A leucine near the N-terminus of FliT, a flagellar protein from Pseudomonadota, lies at the heart of a mostly helical site, where the starting nanobody surrounds it with hydrophobic side chains. All structures and binding outcomes here are computational predictions, not measurements.

Target sequence: MNSLELISLYENVAVITGNMLEAARSGNWELLEQLENDCSSRVQTIRESEIPFDLPADMRDKKVRIIKKILADDKEIRDITEPWMAQLSDLMKNSSTNRKLSNAYGAGSSA

Starting nanobody sequence: QVKLQESGGGLVQPGGSLRLSCASSVPISSFIVMGWYRQAPGKQRELVAGIFKKGETVYADSVKGRFTISRDDAKNTVFLQMNSLTTEDTAVYYCNAINFRGPKQSSYWGQGTQVTVSS

Here is the predicted structure of the unmutated complex.
């Protein structure tokens, strides 16, 4: 893998995380899930890639800037999505509790 | 089919200038990055410069300040302006362009153009 090919993988991830942030801001959870799958695929490719040890200074600087952007987007996505996940977890607890109560009382109402 | 065609190489005296062009058969806005590599006889191909879709540029340490990469999306062409040339810049210069189609990265190369810096 050459230097431009490697840096383009990082840039591609940054594009995906930017799109994920827009999906989160718009409440488009279906699109966000799809983009998370795409992002995971590219991150795996990066992890499997050999990193050139002799990158030019400009290239190293760009890589750092890309990583910082990815991390910032990830944090903002998490800030948006974590309250939603907490609400969903609470709803699932209430649904489970409600099912237990329904099972206890519902069977007595059948004729 | 993606095709890249380099032009502008030739023979030049030390201290001189050349401008390389890389014309693309498809809109260059379809590539995440385009750039130039060079290979001197018996040496490994090395990065010279790159330009990203949004215009950010990167350069090899050995050419920074002397070479300028630019793009003209309307002409589907990337340029490399090479100033203050030395004999160390003698090489075949190759255009490289990279895109993604879903998860698949594709890398395209031109056939190269010879640059010779000689007295």
């Amino acid at each position: 893998m050459n230097s431009l090919e490697l840096i383009s993988l990082y840039e591609n991830v940054a594009v995906i995380t930017g799109n994920m942030l827009e999906a989160a801001r718009s409440g488009n959870w279906e699109l966000l899930e799809q983009l998370e799958n795409d992002c995971s695929s590219r991150v795996q490719t990066i992890r499997e890639s050999e990193i050139p040890f002799d990158l030019p200074a400009d290239m190293r600087d760009k890589k750092v800037r890309i990583i910082k952007k990815i991390l910032a987007d990830d944090k903002e996505i998490r800030d948006i999505t974590e309250p939603w996940m907490a609400q969903l977890s609470d709803l699932m607890k209430n649904s489970s509790t409600n099912r237990k109560l329904s099972n206890a009382y519902g069977a007595g109402s059948s004729a | 089919q993606v095709k890249l065609q380099e032009s502008g190489g030739g023979l030049v005296q030390p201290g001189g200038s050349l401008r390389l062009s890389c014309a693309s058969s498809v809109p260059i806005s379809s590539f995440i990055v385009m750039g130039w590599y060079r290979q001197a006889p018996g040496k490994q191909r090395e990065l010279v410069a790159g330009i990203f879709k949004k215009g950010e540029t990167v350069y090899a340490d050995s050419v920074k300040g002397r070479f300028t990469i630019s793009r003209d999306d309307a002409k589907n062409t990337v340029f490399l302006q090479m100033n203050s040339l030395t004999t160390e810049d003698t090489a075949v210069y190759y255009c490289n362009a990279i895109n993604f189609r879903g998860p698949k990265q594709s890398s395209y190369w031109g056939q190269g153009t010879q640059v010779t810096v000689s007295s």

Numbering is sequential along each chain and follows no antibody scheme. Binder Val33, Tyr37, Leu47 and Ile98 enclose that leucine, target Leu4. On one side, CDR2 meets target Asp58, Met59 and Lys62; on the other, CDR3 runs past target Glu5, Ser8, Leu9 and Asn12 to Arg42. Each step places mutations in the binder and is compared with the parent, the best design up to that point.

Step 1. If Ile32His + Gln105Pro + Ser106Tyr is made, the binder is predicted to bind FliT much worse. In the parent, Ile32 of CDR1 rests against target Glu11 and Asn12, Gln105 of CDR3 hydrogen-bonds to target Ser8 and the Glu5 backbone, and Ser106 has no steady partner. Proline cannot donate those bonds, but the variant has no reliable bound pose, so the cause remains open.

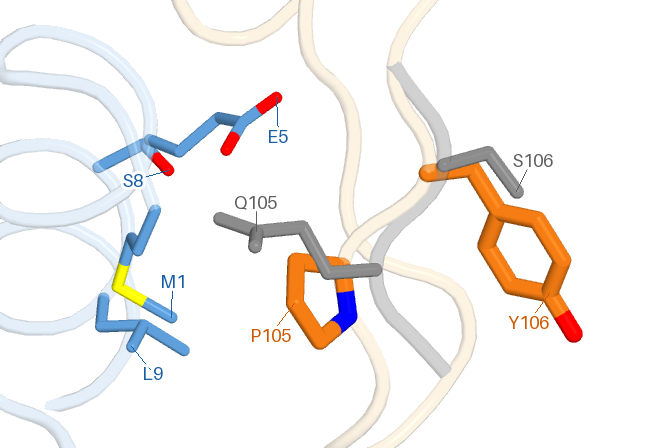
Gln105Pro + Ser106Tyr overlaid on the parent's pose near target Met1, Glu5, Ser8 and Leu9, with old side chains gray, new ones orange and target residues blue. Only one of the repeated predictions is pictured each time, with dashes for its possible hydrogen bonds; the text follows the consensus of the predictions, so the two can differ.

Step 2. Phe52Met + Tyr59Met + Ile98Leu + Ser107Ile is expected to lower affinity sharply. The mutations remove the CDR2 ring that lies against target Ile7, Glu11 and Lys62, reshape the CDR3 side chain over target Leu4, and delete the hydroxyl that bonds to target Glu5. Position 59 binds target Asp58 through its backbone, which methionine could still do. The variant cannot be placed with confidence.

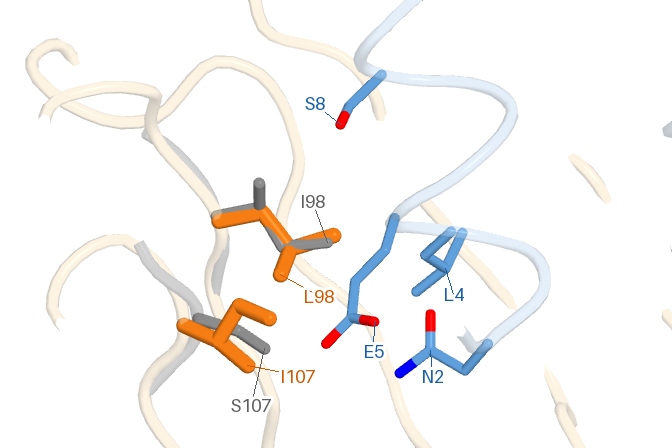
Ile98Leu + Ser107Ile overlaid on the parent's pose near target Leu4, Glu5 and Ser8.

Step 3. With Ile32Thr + Phe52Ser + Val58Phe + Tyr59Trp in place, the model suggests weaker binding. Serine probably leaves target Ile7 uncovered, while phenylalanine may crowd the space that binder Val58 fills against target Asp58, Met59 and Lys62. Both ideas rest on the parent's structure, since the variant's pose is uncertain.

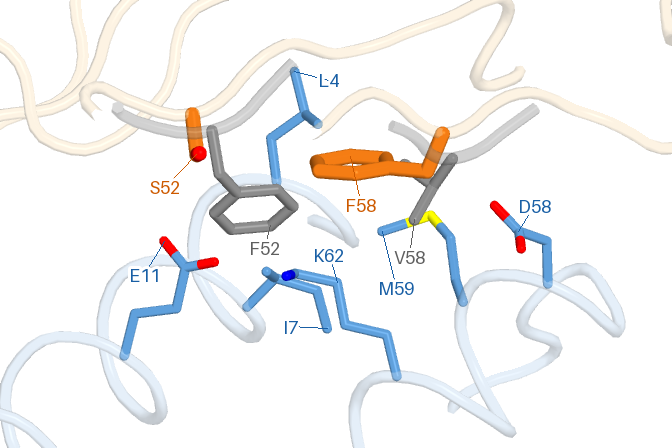
Val58Phe + Phe52Ser near target Ile7, Asp58, Met59 and Lys62.

Step 4. Phe52Met + Val58Met + Ser107Arg against the parent gives a large predicted advantage to the parent. Flexible methionines replace a rigid ring and a compact branched side chain, and may fit less snugly around target Lys62. Arginine could in principle pair with target Glu5, but no dependable complex emerges to show it.

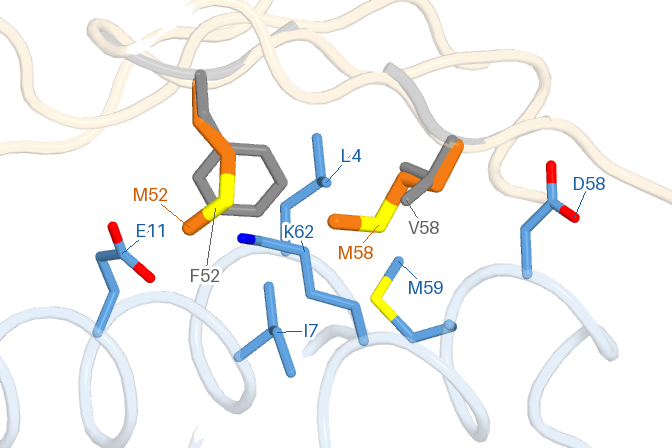
Phe52Met + Val58Met overlaid on the parent's pose near target Ile7, Met59 and Lys62.

Step 5. If Gly35Ala + Glu56Lys + Val58Gly is made, predicted binding is far poorer. Binder Glu56 forms salt bridges with target Lys62 and Arg65, so lysine would turn attraction into repulsion. Glycine gives up the packing of Val58, and alanine adds a methyl group at position 35, which only grazes target Leu4. No firm pose is found, and the effects cannot be separated.

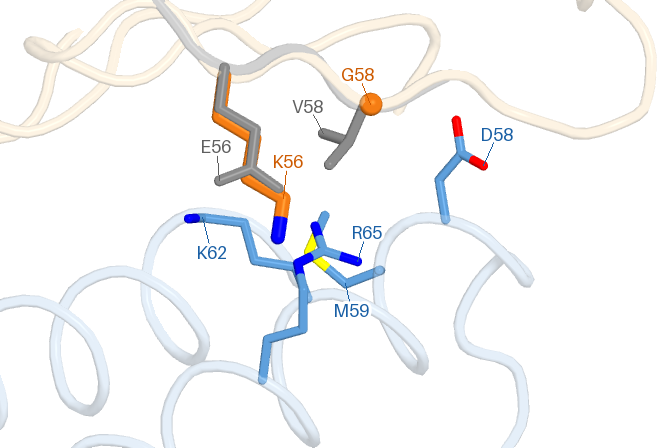
Glu56Lys + Val58Gly overlaid on the parent's pose near target Met59, Lys62 and Arg65.

Step 6. Glu56Asp + Tyr59His + Phe100His + Pro103Ala is expected to raise affinity, and the variant becomes the parent. In CDR3, His100 keeps the phenylalanine's packing on target Ser8, Leu9 and Asn12 and adds hydrogen bonds to Ser8 and Arg42. A ring with polar nitrogens seems suited to this partly polar surface. Ala103 bonds to target Arg42 through its backbone, where proline made only glancing contact. The shorter Asp56 still reaches target Lys62, though not Arg65, and His59 retains the backbone bond to target Asp58. The gain belongs to the set as a whole.

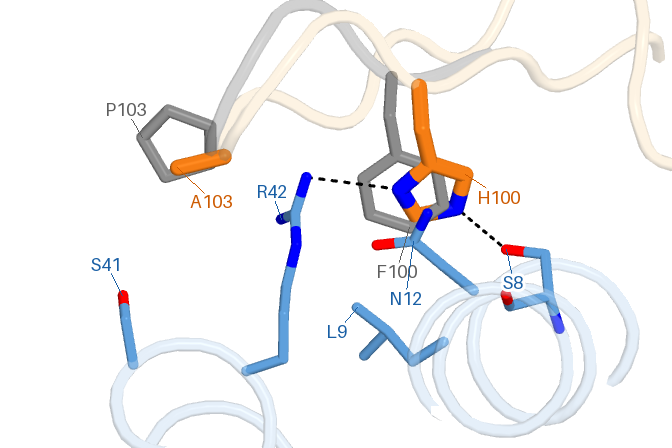
Phe100His + Pro103Ala near target Ser8, Leu9, Asn12 and Arg42.

Step 7. With Lys53Ile + His59Tyr + His100Phe + Ala103Pro in place, the binder is predicted to bind much more weakly and has no settled pose. The reversions undo most of step 6, including the polar ring beside target Ser8 and Arg42. This fits a role for His100, although the new isoleucine in CDR2, at a position with no steady target contact, could also contribute.

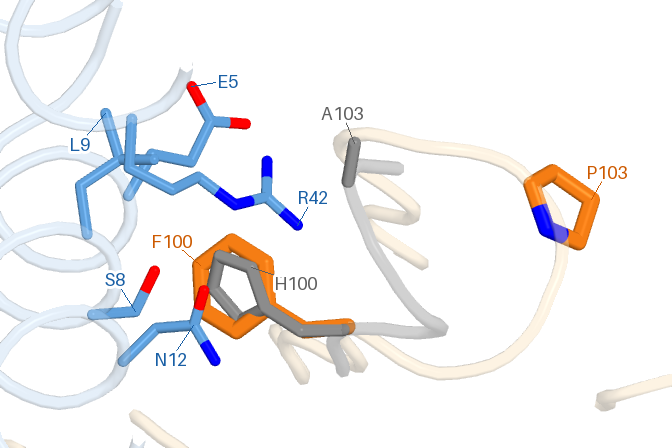
His100Phe + Ala103Pro overlaid on the parent's pose near target Ser8, Asn12 and Arg42.

Step 8. Gln105Pro + Ser106Tyr against the parent gives the predicted advantage to the variant, which is carried forward. Pro105 surrenders the hydrogen bond to target Ser8 but packs against Met1 as well as Glu5 and Leu9. Tyr106, like the serine, has no lasting target contact. Nearby, binder Ala103 settles onto target Ser41 and Arg42 and switches its backbone bond to Thr45, while His100 loses some contact with Ser8. Proline may stiffen the loop in a favorable shape. The same pair was part of step 1, so its effect evidently depends on the surrounding sequence.

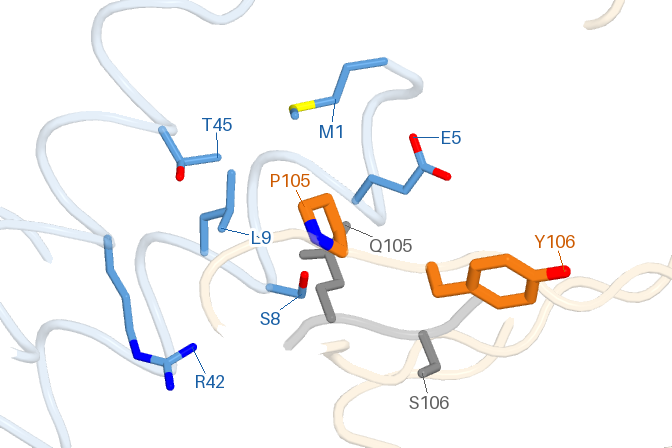
Gln105Pro + Ser106Tyr near target Met1, Glu5, Ser8 and Leu9.

Step 9. If Phe52Glu + His100Val is made, the binder is predicted to bind far worse. Glutamate would put a negative charge beside hydrophobic target Ile7 and acidic Glu11, which may outweigh any attraction to Lys62. Valine cannot make the histidine's hydrogen bonds to target Ser8 and Arg42. Either change could explain why the complex is no longer well defined.

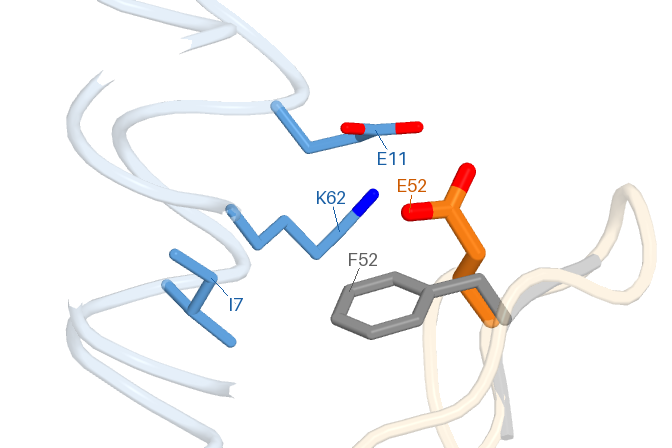
Phe52Glu overlaid on the parent's pose near target Ile7, Glu11 and Lys62.

Step 10. Ile32Asn + Val33Leu + Ala103His + Ser107Tyr is expected to reduce affinity greatly. Asparagine makes position 32, now against target Ser8 and Glu11, polar. The other mutations enlarge small residues that touch the target: Val33 at Leu4, Ala103 at Ser41 and Arg42, and Ser107 at Glu5. Crowding is a reasonable guess, with no trustworthy pose to confirm it.

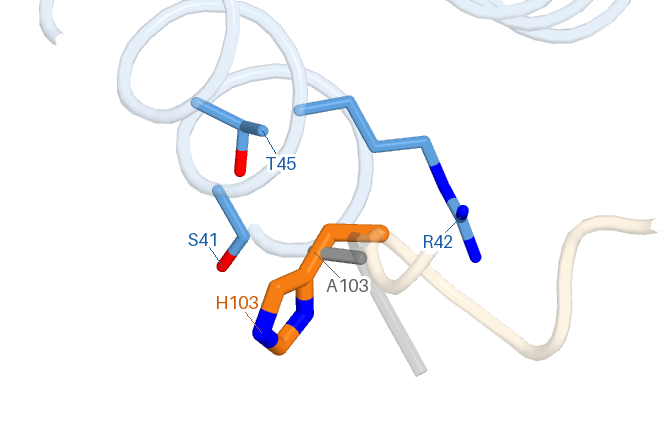
Ala103His overlaid on the parent's pose near target Ser41, Arg42 and Thr45.

Step 11. With Ile32His + Lys53Ser + Ala103Pro in place, the model suggests stronger binding, and this variant is the new parent. His32 merely brushes target Ser8, Ser53 has no steady partner, and Pro103 keeps alanine's contacts with target Ser41, Arg42 and Thr45. The mutated residues' own contacts therefore do not explain the gain. It may come from shifts elsewhere: binder His100 packs on target Ser8 again and hydrogen-bonds to Asn12, and framework Leu47 reaches target Met59. Meanwhile, Val58 lets go of target Lys62, and Pro105 of target Leu9.

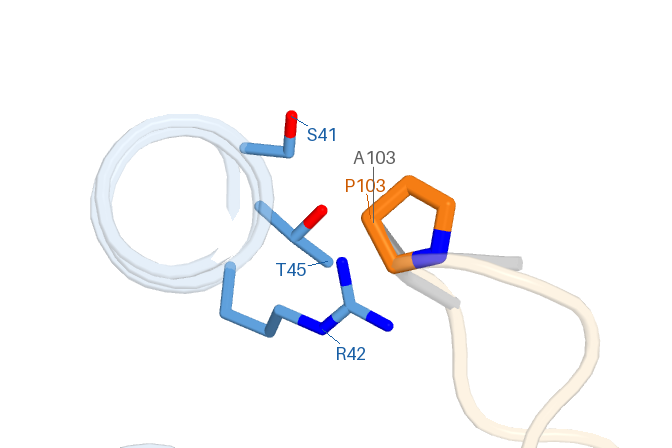
Ala103Pro near target Ser41, Arg42 and Thr45.

Step 12. Gly35Ala + Asn96Arg + Gly102Asn + Pro103Ala against the parent favors the parent by a wide predicted margin. Binder Asn96 hydrogen-bonds to target Asn2, a short link that arginine may be too long to make. Gly102 bonds to target Arg42 through its backbone, perhaps in a conformation that a side chain would disturb. Alanine at 103 has been accommodated before and is a less likely cause, though the pose is unresolved.

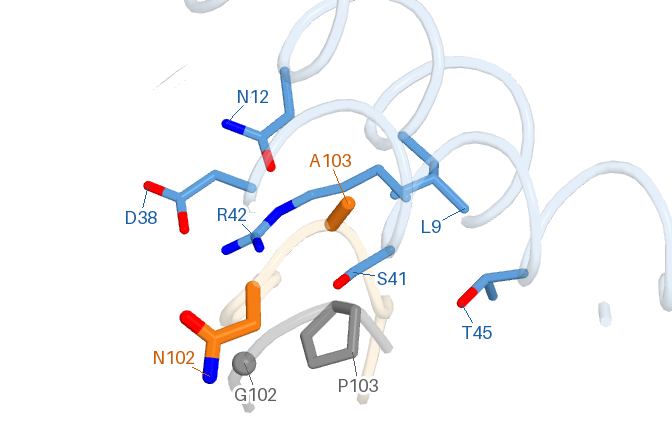
Pro103Ala + Gly102Asn overlaid on the parent's pose near target Ser41, Arg42 and Thr45.

Step 13. If Val33Trp + Gly102Ile is made, predicted binding is much weaker, and no convincing complex forms. Tryptophan is probably too large for valine's place beside target Leu4, and branched isoleucine would restrict the backbone that meets target Arg42. The result cannot be assigned to either alone.

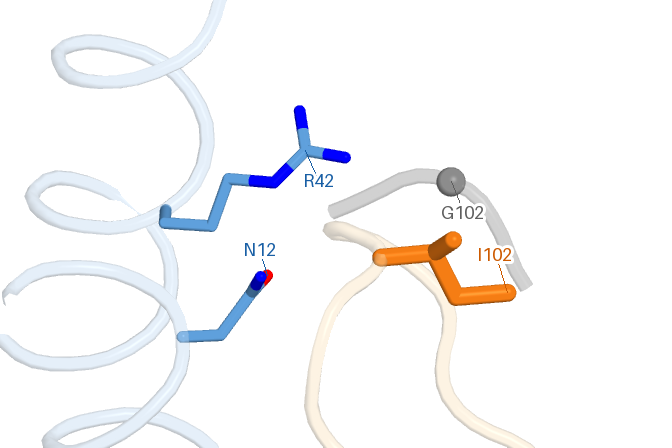
Gly102Ile overlaid on the parent's pose near target Asn12 and Arg42.

Step 14. Gly50Ser + Ile98Glu + Gly102Asn + Pro103His is expected to lower affinity steeply. Glutamate at 98 would press a charge against target Leu4 and next to the like-charged Glu5. Serine adds a polar group in CDR2 at the fringe of Leu4, and the remaining mutations add bulk to the loop facing target Ser41 and Arg42. The variant's placement is too uncertain to test these explanations.

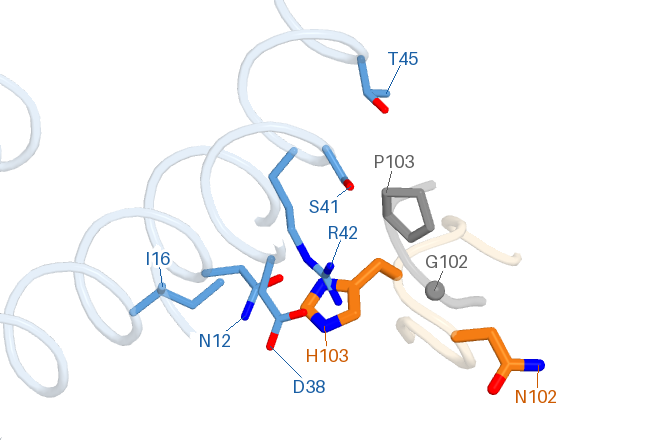
Pro103His + Gly102Asn overlaid on the parent's pose near target Ser41, Arg42 and Thr45.

Step 15. With Val33Leu + Asp56Trp + Gly102Ser + Ser107Thr in place, the binder is modelled to bind far more weakly, without a dependable pose. Tryptophan relieves the like-charge approach of binder Asp56 to target Glu11 but forfeits the salt bridge to Lys62. The other changes are modest enlargements at target Leu4, Arg42 and Glu5, where space may be tight.

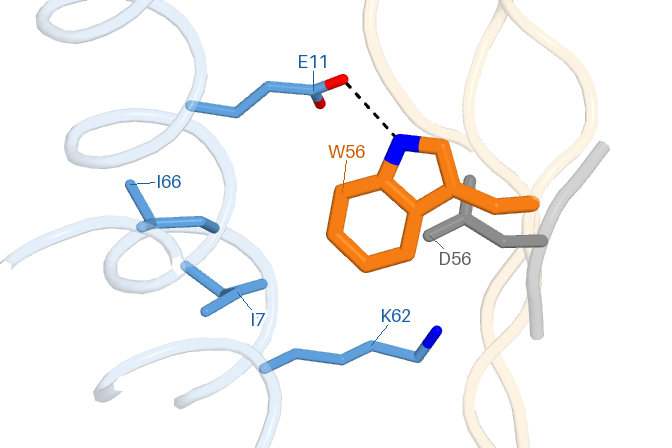
Asp56Trp near target Ile7, Glu11 and Lys62.

Step 16. Asp56Gly + Val58Ile + Ile98Phe + Pro103Arg against the parent leaves the parent far ahead in predicted binding. Gly56 loses the salt bridge to target Lys62. Ile58 extends to target Leu4, but Phe98 leaves Leu4 and lies on Glu5, Ser8 and Leu9. Arg103 only skims target Ser41 and loses the Arg42 and Thr45 contacts, possibly because Arg42 repels it. Binder His100 also loses its bond to target Asn12, and Pro105 leaves Met1 and Glu5, suggesting a wider displacement of CDR3.

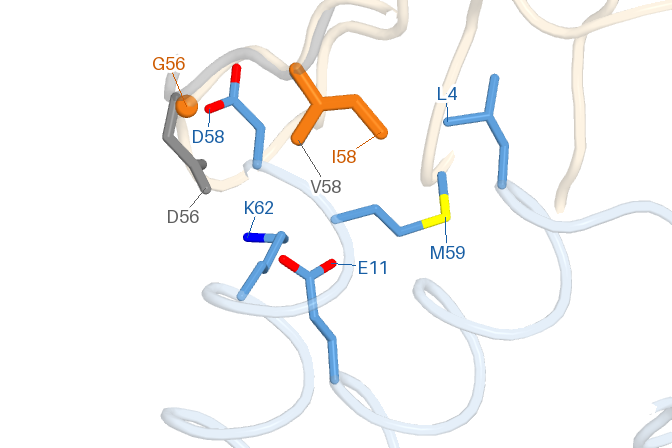
Val58Ile + Asp56Gly near target Leu4, Asp58, Met59 and Lys62.

Step 17. If Asn96His + Ile98Arg is made, the binder is predicted to bind much worse. Histidine may not reproduce the geometry of the hydrogen bond to target Asn2. Arginine might attract target Glu5, but it replaces a compact hydrophobic cover for Leu4 with a long, charged chain. The prediction settles on no clear pose.

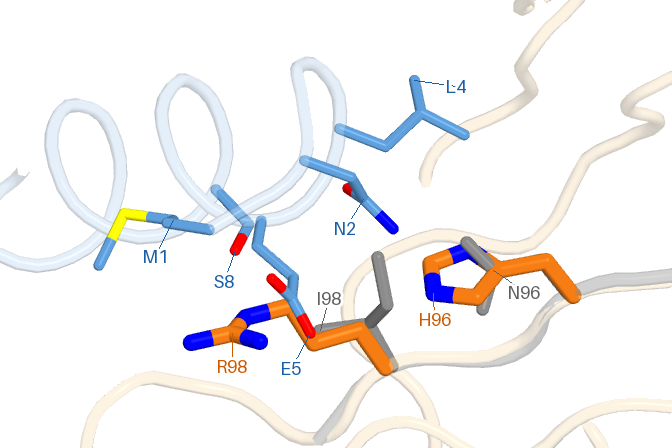
Ile98Arg + Asn96His overlaid on the parent's pose near target Asn2, Leu4 and Glu5.

The best design overall comes from step 11 and carries Ile32His + Lys53Ser + Glu56Asp + Tyr59His + Phe100His + Gln105Pro + Ser106Tyr. Its interface is modelled with confidence, and it is predicted to bind far better than the starting nanobody.

Final nanobody sequence: QVKLQESGGGLVQPGGSLRLSCASSVPISSFHVMGWYRQAPGKQRELVAGIFSKGDTVHADSVKGRFTISRDDAKNTVFLQMNSLTTEDTAVYYCNAINHRGPKPYSYWGQGTQVTVSS

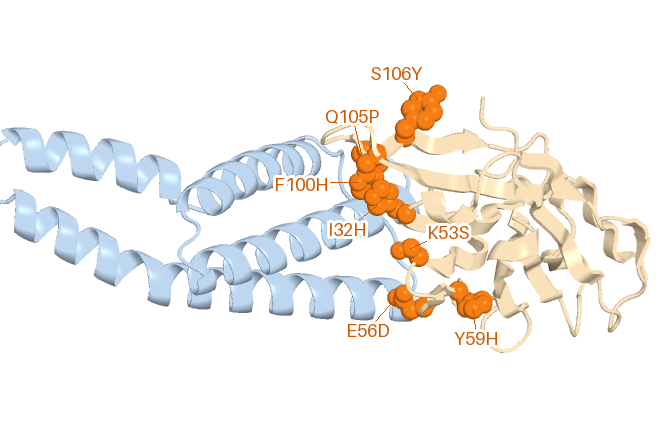
The final complex, with FliT pale blue, the binder pale orange and side chains that differ from the start as orange spheres.

The predictions favor a close hydrophobic enclosure for target Leu4, built from binder Val33, Tyr37, Leu47 and Ile98, with Tyr37 and Asn96 hydrogen-bonding to target Asn2. On the CDR2 side, they favor an aromatic ring at 52 over target Ile7, a compact valine at 58 against Met59, and an acid at 56 for Lys62. Target Asp58 is held by the backbone of binder residue 59 and a salt bridge from framework Lys64. Along CDR3, the preferred pattern is a hydrogen-bonding histidine at 100 for target Ser8 and Asn12, glycine at 102 and proline or alanine at 103 beside Arg42, proline at 105 against Met1 and Glu5, and serine at 107 bonding to Glu5.

The predictions argue against added bulk or charge around target Leu4, losing the ring at binder position 52 or the acid at 56, any side chain at 102, and large residues at 103 or 107. Because every mutation was tested alongside others, these preferences are inferences from combinations, and a set disfavored in one parent can be favored in another.